The target is a bacterial WYL domain-containing protein.

Target sequence: MLELIIDAINKRKEIIFTYSGLNRTAQPAAVGVSTAGNIVLRCFQTKGAHVTAGHEWDLCRVDQISNLSITENVFDDDPPNYRKGDRGMQKIFAEL

Starting minibinder sequence: VDDVLDLVTWLYQQLRKNPRHAFYREFFKRAALRWLRDNGYGREVARDEADGQFSEATFQRLFRIMEPIVDRYERQQQ

Folding the sequences together gives this model.
Amino acid sequence: MLELIIDAINKRKEIIFTYSGLNRTAQPAAVGVSTAGNIVLRCFQTKGAHVTAGHEWDLCRVDQISNLSITENVFDDDPPNYRKGDRGMQKIFAEL
Amino acid sequence: VDDVLDLVTWLYQQLRKNPRHAFYREFFKRAALRWLRDNGYGREVARDEADGQFSEATFQRLFRIMEPIVDRYERQQQ
Repeated sequence: MLELIIDAINKRKEIIFTYSGLNRTAQPAAVGVSTAGNIVLRCFQTKGAHVTAGHEWDLCRVDQISNLSITENVFDDDPPNYRKGDRGMQKIFAEL
Repeated sequence: VDDVLDLVTWLYQQLRKNPRHAFYREFFKRAALRWLRDNGYGREVARDEADGQFSEATFQRLFRIMEPIVDRYERQQQ
């Protein structure tokens, strides 16, 4: 799964997955090790009734992600307010 | 700049400390197989790639194969 997330980031493709009982469609922005030591995915959610304006960014523990797939939807622009060097990560495996 | 090798290296070091971490073992096997296939070890790992059960033997073999690669990679980063 983790290698698929790296591929999606590097290829700028949207992903679909289940997290906290909710189906998510998101632009993956960074994957790495959080300051707490967990492998985490920073993503910008693009679809779902649970997604509210101004709350599209989420930080997901990768070990709690299920049913992950890479879509054919390519995103050219960075998600809103994205910055390299995610401050929540002590090590980054891949980022936009 | 080898994002997959960076990942495998980090997982390798975590699994040296806690070799029974179920998620890191799965992540390591998948990432290691991917890297090895893409870097000229495809024949060496063809059987391991066919192992749909992610057996202990597959894990131990991949861990052994990756050791000198990880060691070299870490030295190059210093």

All structures and binding outcomes described here are computed predictions, and none has been measured.

The first design carries the mutation D3P in helix 1 of the binder, where D3 forms a hydrogen bond with target N10. By the model's reckoning, this variant is a weaker binder than the baseline, meaning the best design so far, which is here the starting sequence. No reliable bound structure emerges. Proline cannot make the aspartate's hydrogen bond, which may matter in this background.

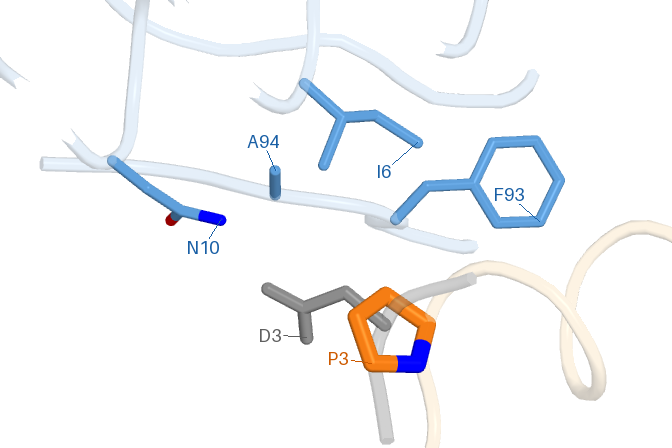
The D3P mutation, with the old side chain in gray, the new one in orange, and target I6, N10, F93 and A94 in blue. Each close-up shows one of several predicted models, with close polar atoms joined by dashes; only those that persist from model to model count as bonds in the text.

In helix 2, R34I replaces a binder arginine that forms a salt bridge with target D7. Predicted binding is down relative to the baseline. The model cannot place the variant with confidence, but a short, uncharged isoleucine would have no way to pair with the aspartate.

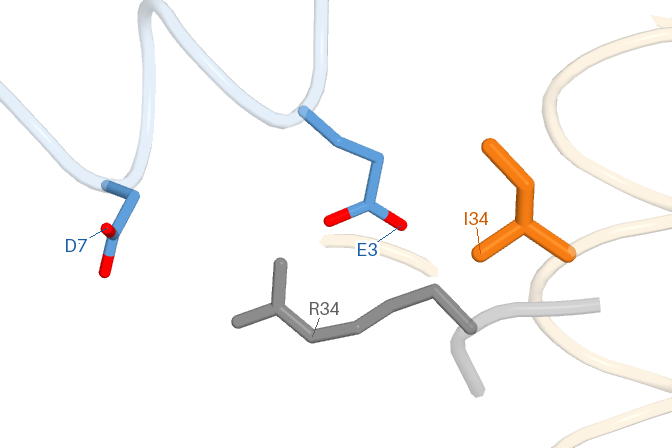
R34I beside target E3 and D7.

R34N exchanges the same arginine, the partner of target D7, for a polar amide. Compared with the baseline, it is predicted to reduce affinity for the target. The bound arrangement is again uncertain. Together, the two substitutions suggest that polarity alone is insufficient here, and that the charge or reach of arginine matters.

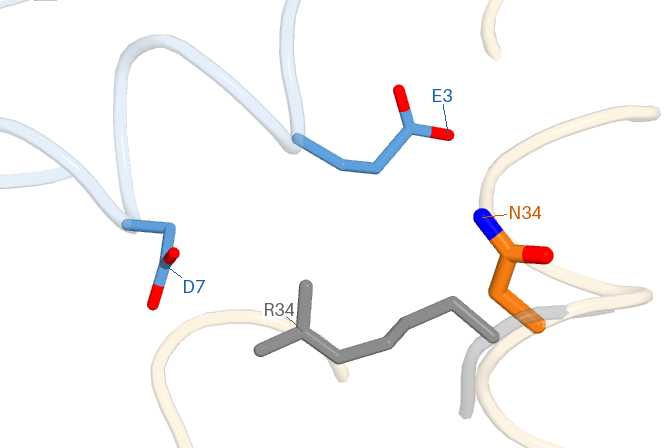
R34N beside target E3 and D7.

Binder Y24, also in helix 2, rests against target I39, and Y24W enlarges its aromatic side chain. In the model, this mutation tends to worsen binding. There is no dependable structure to show why, although the indole may be too bulky for the space beside I39.

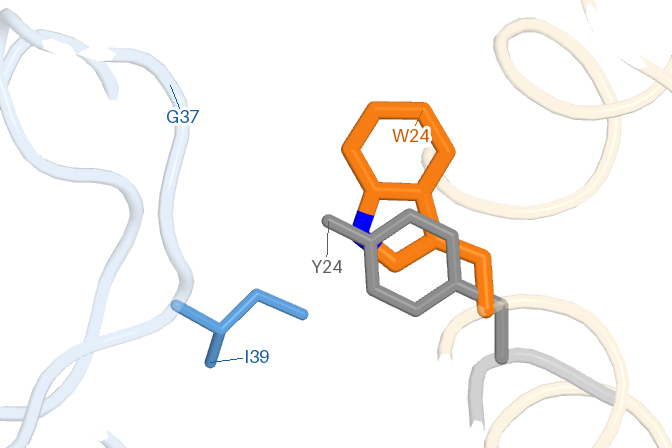
Y24W with target G37 and I39.

The next design introduces V4L in helix 1, where the binder's valine has no consistent contact with the target. By the model's reckoning, the variant is a stronger binder than the baseline. L4 now lies against target E3, probably because the longer leucine can reach the nonpolar part of the glutamate side chain. V4L is carried forward.

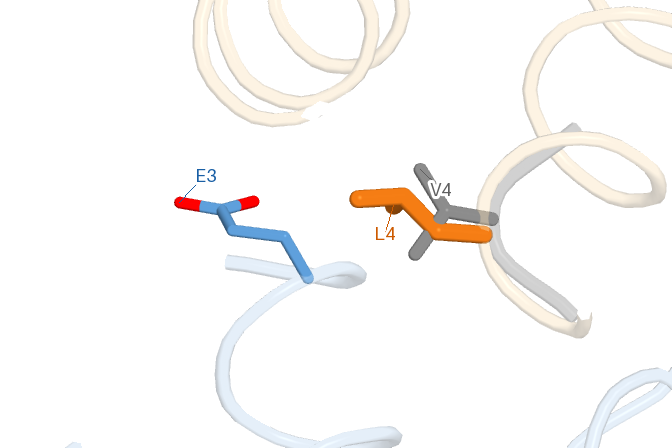
V4L next to target E3.

One helical turn along, L7A shortens a binder leucine that touches target L2, I6 and F93. Predicted binding is sharply up against the baseline. A7 keeps only the contact with F93. Elsewhere, binder Y24 gains a hydrogen bond to the backbone of target G37, while binder W10 loses contact with target I39. A plausible reading is that leucine crowds this hydrophobic patch, and that a methyl group lets the helices settle more comfortably. L7A joins V4L in the baseline.

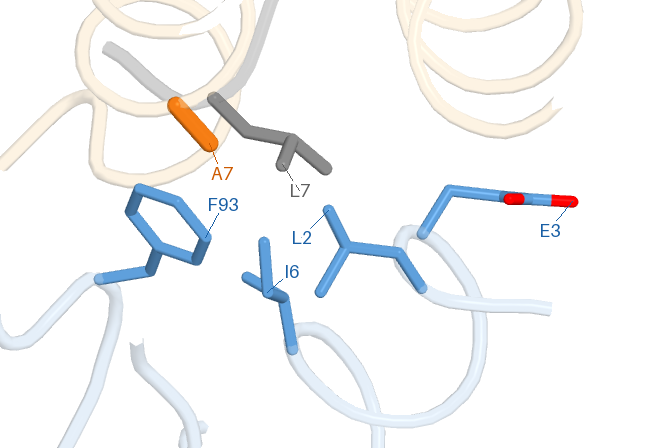
L7A among target L2, E3, I6 and F93.

A7K puts a lysine in place of that alanine, which sits against target F93. Compared with the baseline, it is predicted to reduce affinity greatly. The model finds no convincing way to dock the variant. A long, charged side chain is probably a poor match for a confined nonpolar site, where it would shed water without compensation.

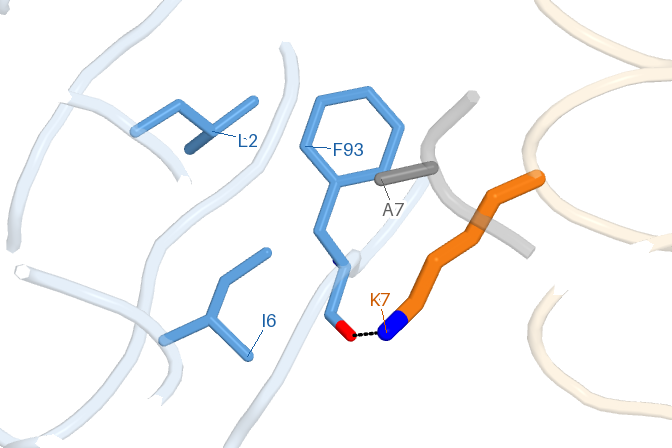
A7K facing target L2, I6 and F93.

Consider next A7V, which gives the alanine beside target F93 two extra methyl groups. In the model, it tends to worsen binding severely. V7 touches target L2, I6 and F93, as leucine does. Binder W10 regains target I39, but binder F27 loses target L2. Even a modest increase in bulk appears to shift the interface, so touching more residues need not mean fitting better.

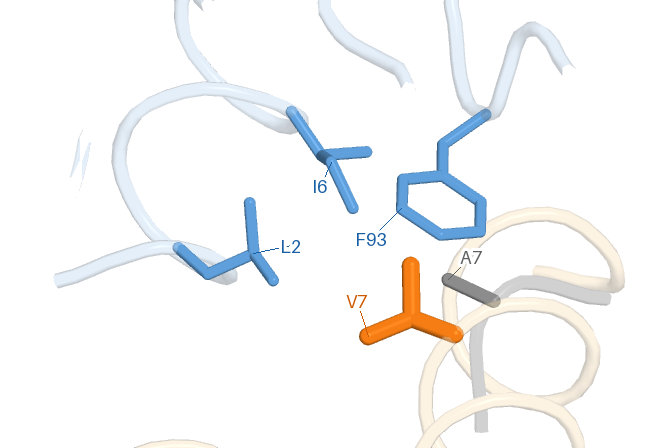
A7V facing target L2, I6 and F93.

D3F places an aromatic ring at binder position 3, where the aspartate now contacts target A94 as well as hydrogen bonding to N10. By the model's reckoning, this variant binds more weakly than the baseline. F3 lies against both residues but makes no hydrogen bond, and the ring presumably offers too little in exchange for the polar group.

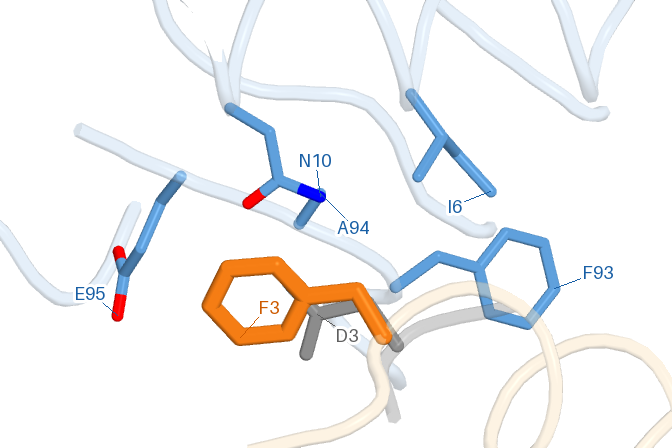
D3F with target I6, N10, F93, A94 and E95.

D3Q replaces the same aspartate, with its bond to target N10 and contact with A94, by a longer, neutral amide. Computed binding is down relative to the baseline. Q3 retains both interactions, so the contacts do not explain the difference.

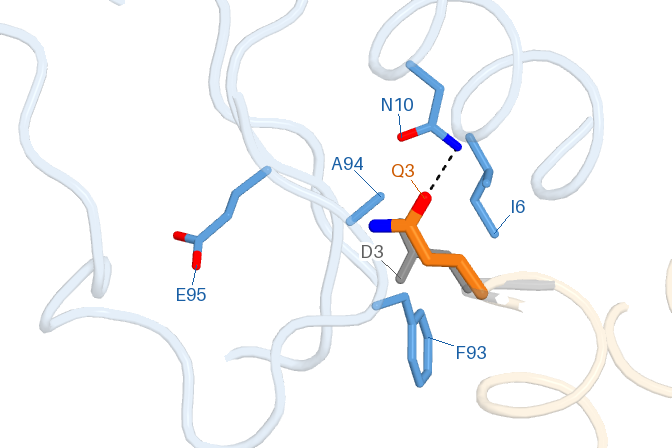
D3Q with target I6, N10, F93, A94 and E95.

In helix 1, W10Q substitutes glutamine for a binder tryptophan that spans target V33, K91 and F93. The mutation is predicted to reduce affinity far below that of the baseline, and it yields no trustworthy complex. The broad indole probably covers nonpolar surface, including the aliphatic stem of K91, that a smaller polar side chain cannot.

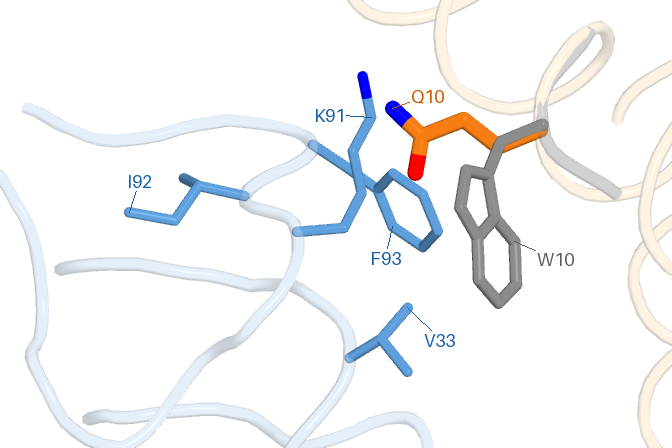
W10Q laid onto the baseline's pose, with target V33, K91, I92 and F93.

In helix 2, F27L alters a binder phenylalanine that contacts target L2, I39, V62 and D63. In the model, this tends to improve binding by a wide margin. L27 touches only target L2, but binder W10 recovers target I39 and binder F23 reaches target V62. The hydrogen bond from binder Y24 to the target G37 backbone disappears. The smaller residue seems to make room for its neighbors to fit more closely. The baseline now carries V4L, L7A and F27L.

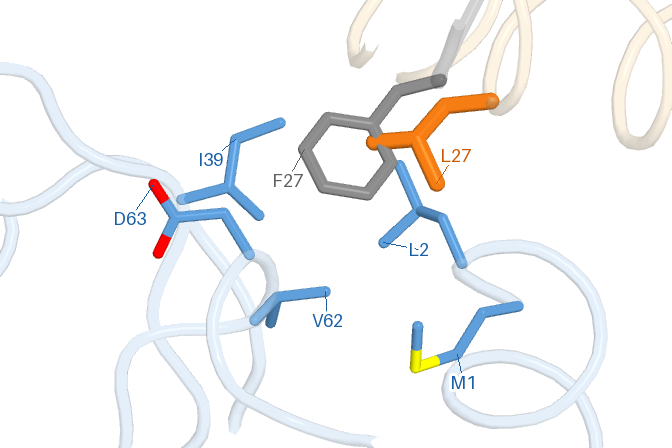
F27L among target M1, L2, I39, V62 and D63.

F23M replaces the neighboring binder ring, which lies against target V62 and D63, with a flexible methionine. By the model's reckoning, the variant is a much weaker binder than the baseline. M23 keeps only D63. Binder W10 loses target I39 and binder L27 loses target L2, although binder Y24 again bonds to the target G37 backbone. The rigid ring may brace the surrounding hydrophobic contacts, and the restored hydrogen bond apparently cannot compensate for them.

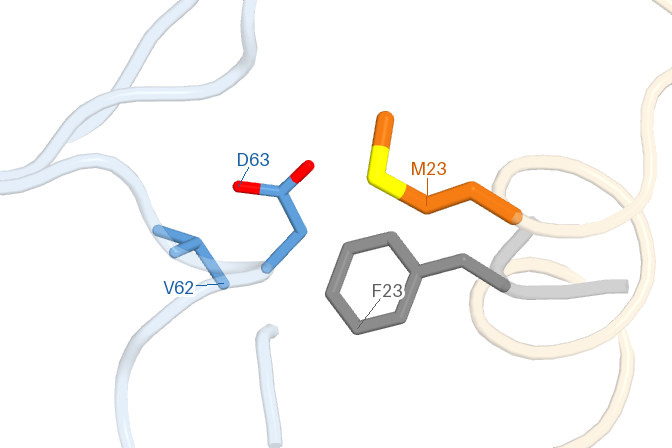
F23M beside target V62 and D63.

D3P is next made in the current baseline, where binder D3 bonds to target N10 and touches F93 and A94. Predicted binding is essentially flat. P3 contacts only A94, binder D6 loses a salt bridge with target K91, and binder A7 gains contact with target L2. Proline is often tolerated in the first turn of a helix, and a better-fitting core may make these polar interactions less important than in the starting design. The baseline keeps D3.

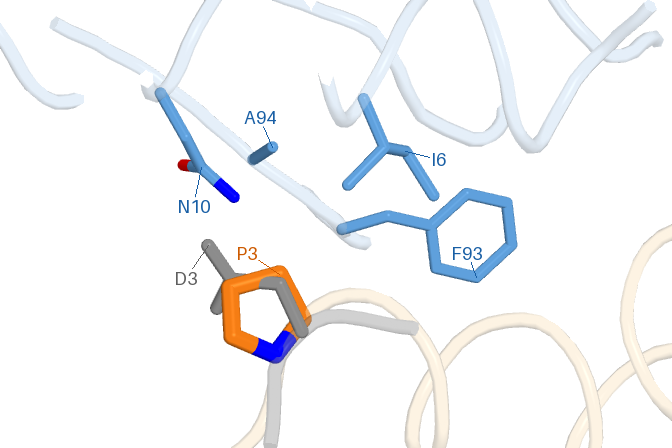
D3P with target I6, N10, F93 and A94.

D48L makes an acidic residue hydrophobic in helix 3 of the binder, at a position with no persistent target contact. Compared with the baseline, it is predicted to enhance affinity. L48 makes no persistent contact either, so the interface offers no explanation, though an effect on the binder's own fold or net charge is possible. D48L is added to the baseline.

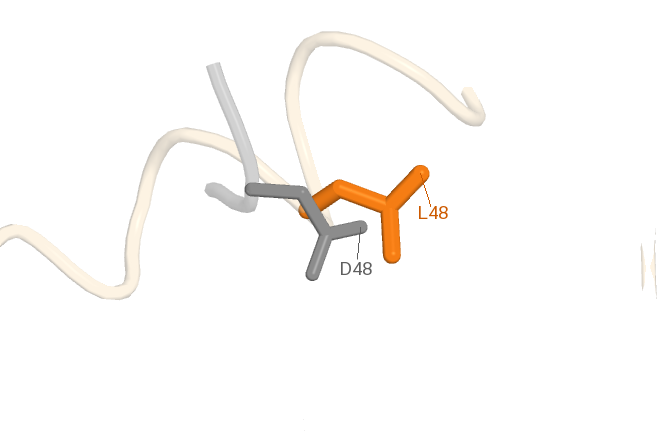
D48L, with no target residue close enough to be drawn.

Consider D3Q in this background, where the aspartate still bonds to target N10 and touches F93 and A94. In the model, it tends to leave binding about where it is. Q3 keeps the hydrogen bond and the A94 contact, while binder L27 picks up target M1. As with proline, position 3 seems more forgiving once the rest of the binder has changed. The mutation is not carried forward.

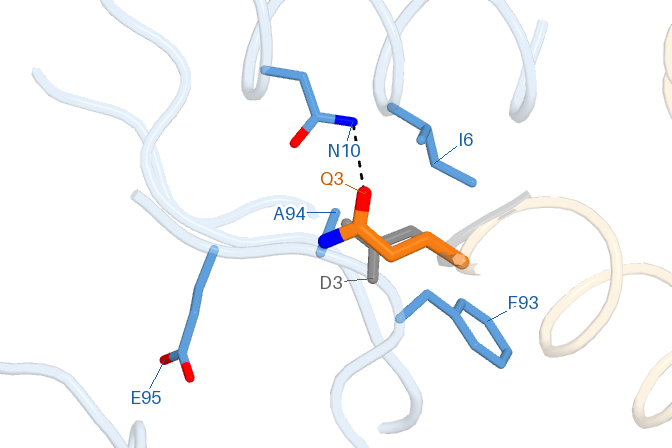
D3Q near target I6, N10, F93, A94 and E95.

L27W installs a tryptophan where the binder's leucine contacts target L2. By the model's reckoning, this variant is a far weaker binder than the baseline. W27 reaches target L2, I39, V62 and D63, the same set as phenylalanine, and binder F23 loses target V62. Both aromatic residues at position 27 thus appear to compete with F23 for the same surface.

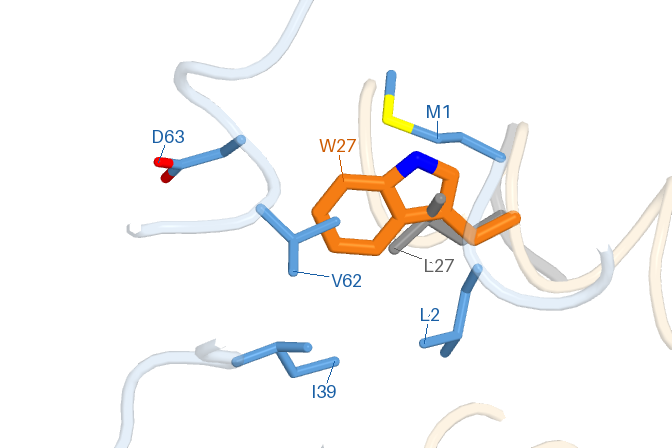
L27W among target M1, L2, I39, V62 and D63.

A7F adds a phenyl ring to the binder alanine that meets target F93. Predicted binding is steeply down against the baseline, and the model settles on no clear binding mode. Although two aromatic rings can associate favorably, the results with leucine, valine and lysine suggest that there is too little room for one here.

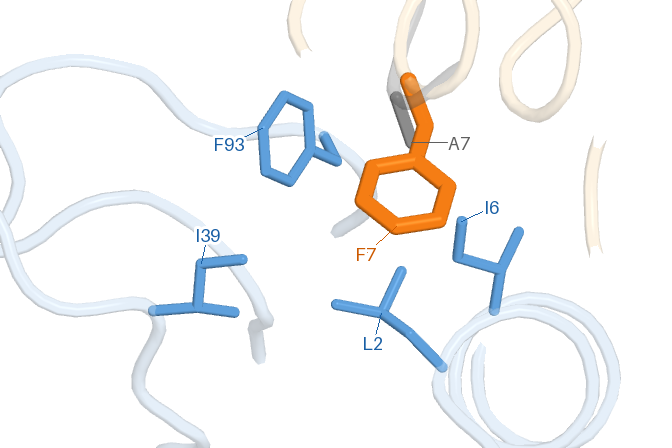
A7F with target L2, I6, I39 and F93.

The best design overall combines V4L, L7A, F27L and D48L. It is predicted to bind far better than the starting sequence, and its interface is modelled with confidence.

Final sequence: VDDLLDAVTWLYQQLRKNPRHAFYRELFKRAALRWLRDNGYGREVARLEADGQFSEATFQRLFRIMEPIVDRYERQQQ

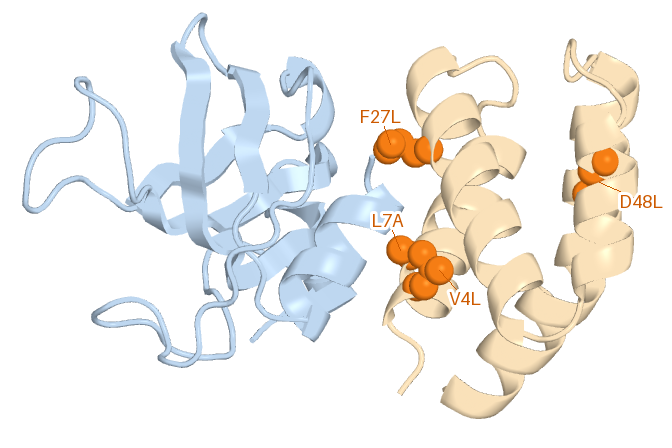
The whole final complex, with the target in pale blue, the binder in pale orange, and side chains that differ from the start as orange spheres.

For this target, the predictions favor a hydrophobic core in which large and small side chains complement one another. On binder helix 1, this means a tryptophan at position 10 covering target V33, I39, K91 and F93, an alanine at position 7 against F93, and a leucine at position 4 reaching E3. On helix 2, it means a phenylalanine at position 23 against target M1, V62 and D63, a tyrosine at position 24 against I39, and a leucine at position 27 against L2.

Around that core, the favored design pairs charges: binder R34 with target D7, despite the nearby positive charge of target K11, binder R30 with target E3, and binder D6 with target K91. Only the first of these pairs is probed by direct mutation. Aspartate at binder position 3 bonds to target N10 and is never bettered, although glutamine and proline match it in later backgrounds. Leucine is preferred to aspartate at position 48 for reasons the contacts do not reveal.

The predictions argue against replacing binder R34 with a shorter, neutral residue, enlarging Y24 to tryptophan, or trading the rings of W10 and F23 for flexible chains. They also strongly disfavor residues larger than alanine at position 7 and aromatic residues at position 27, even when those side chains touch more of the target.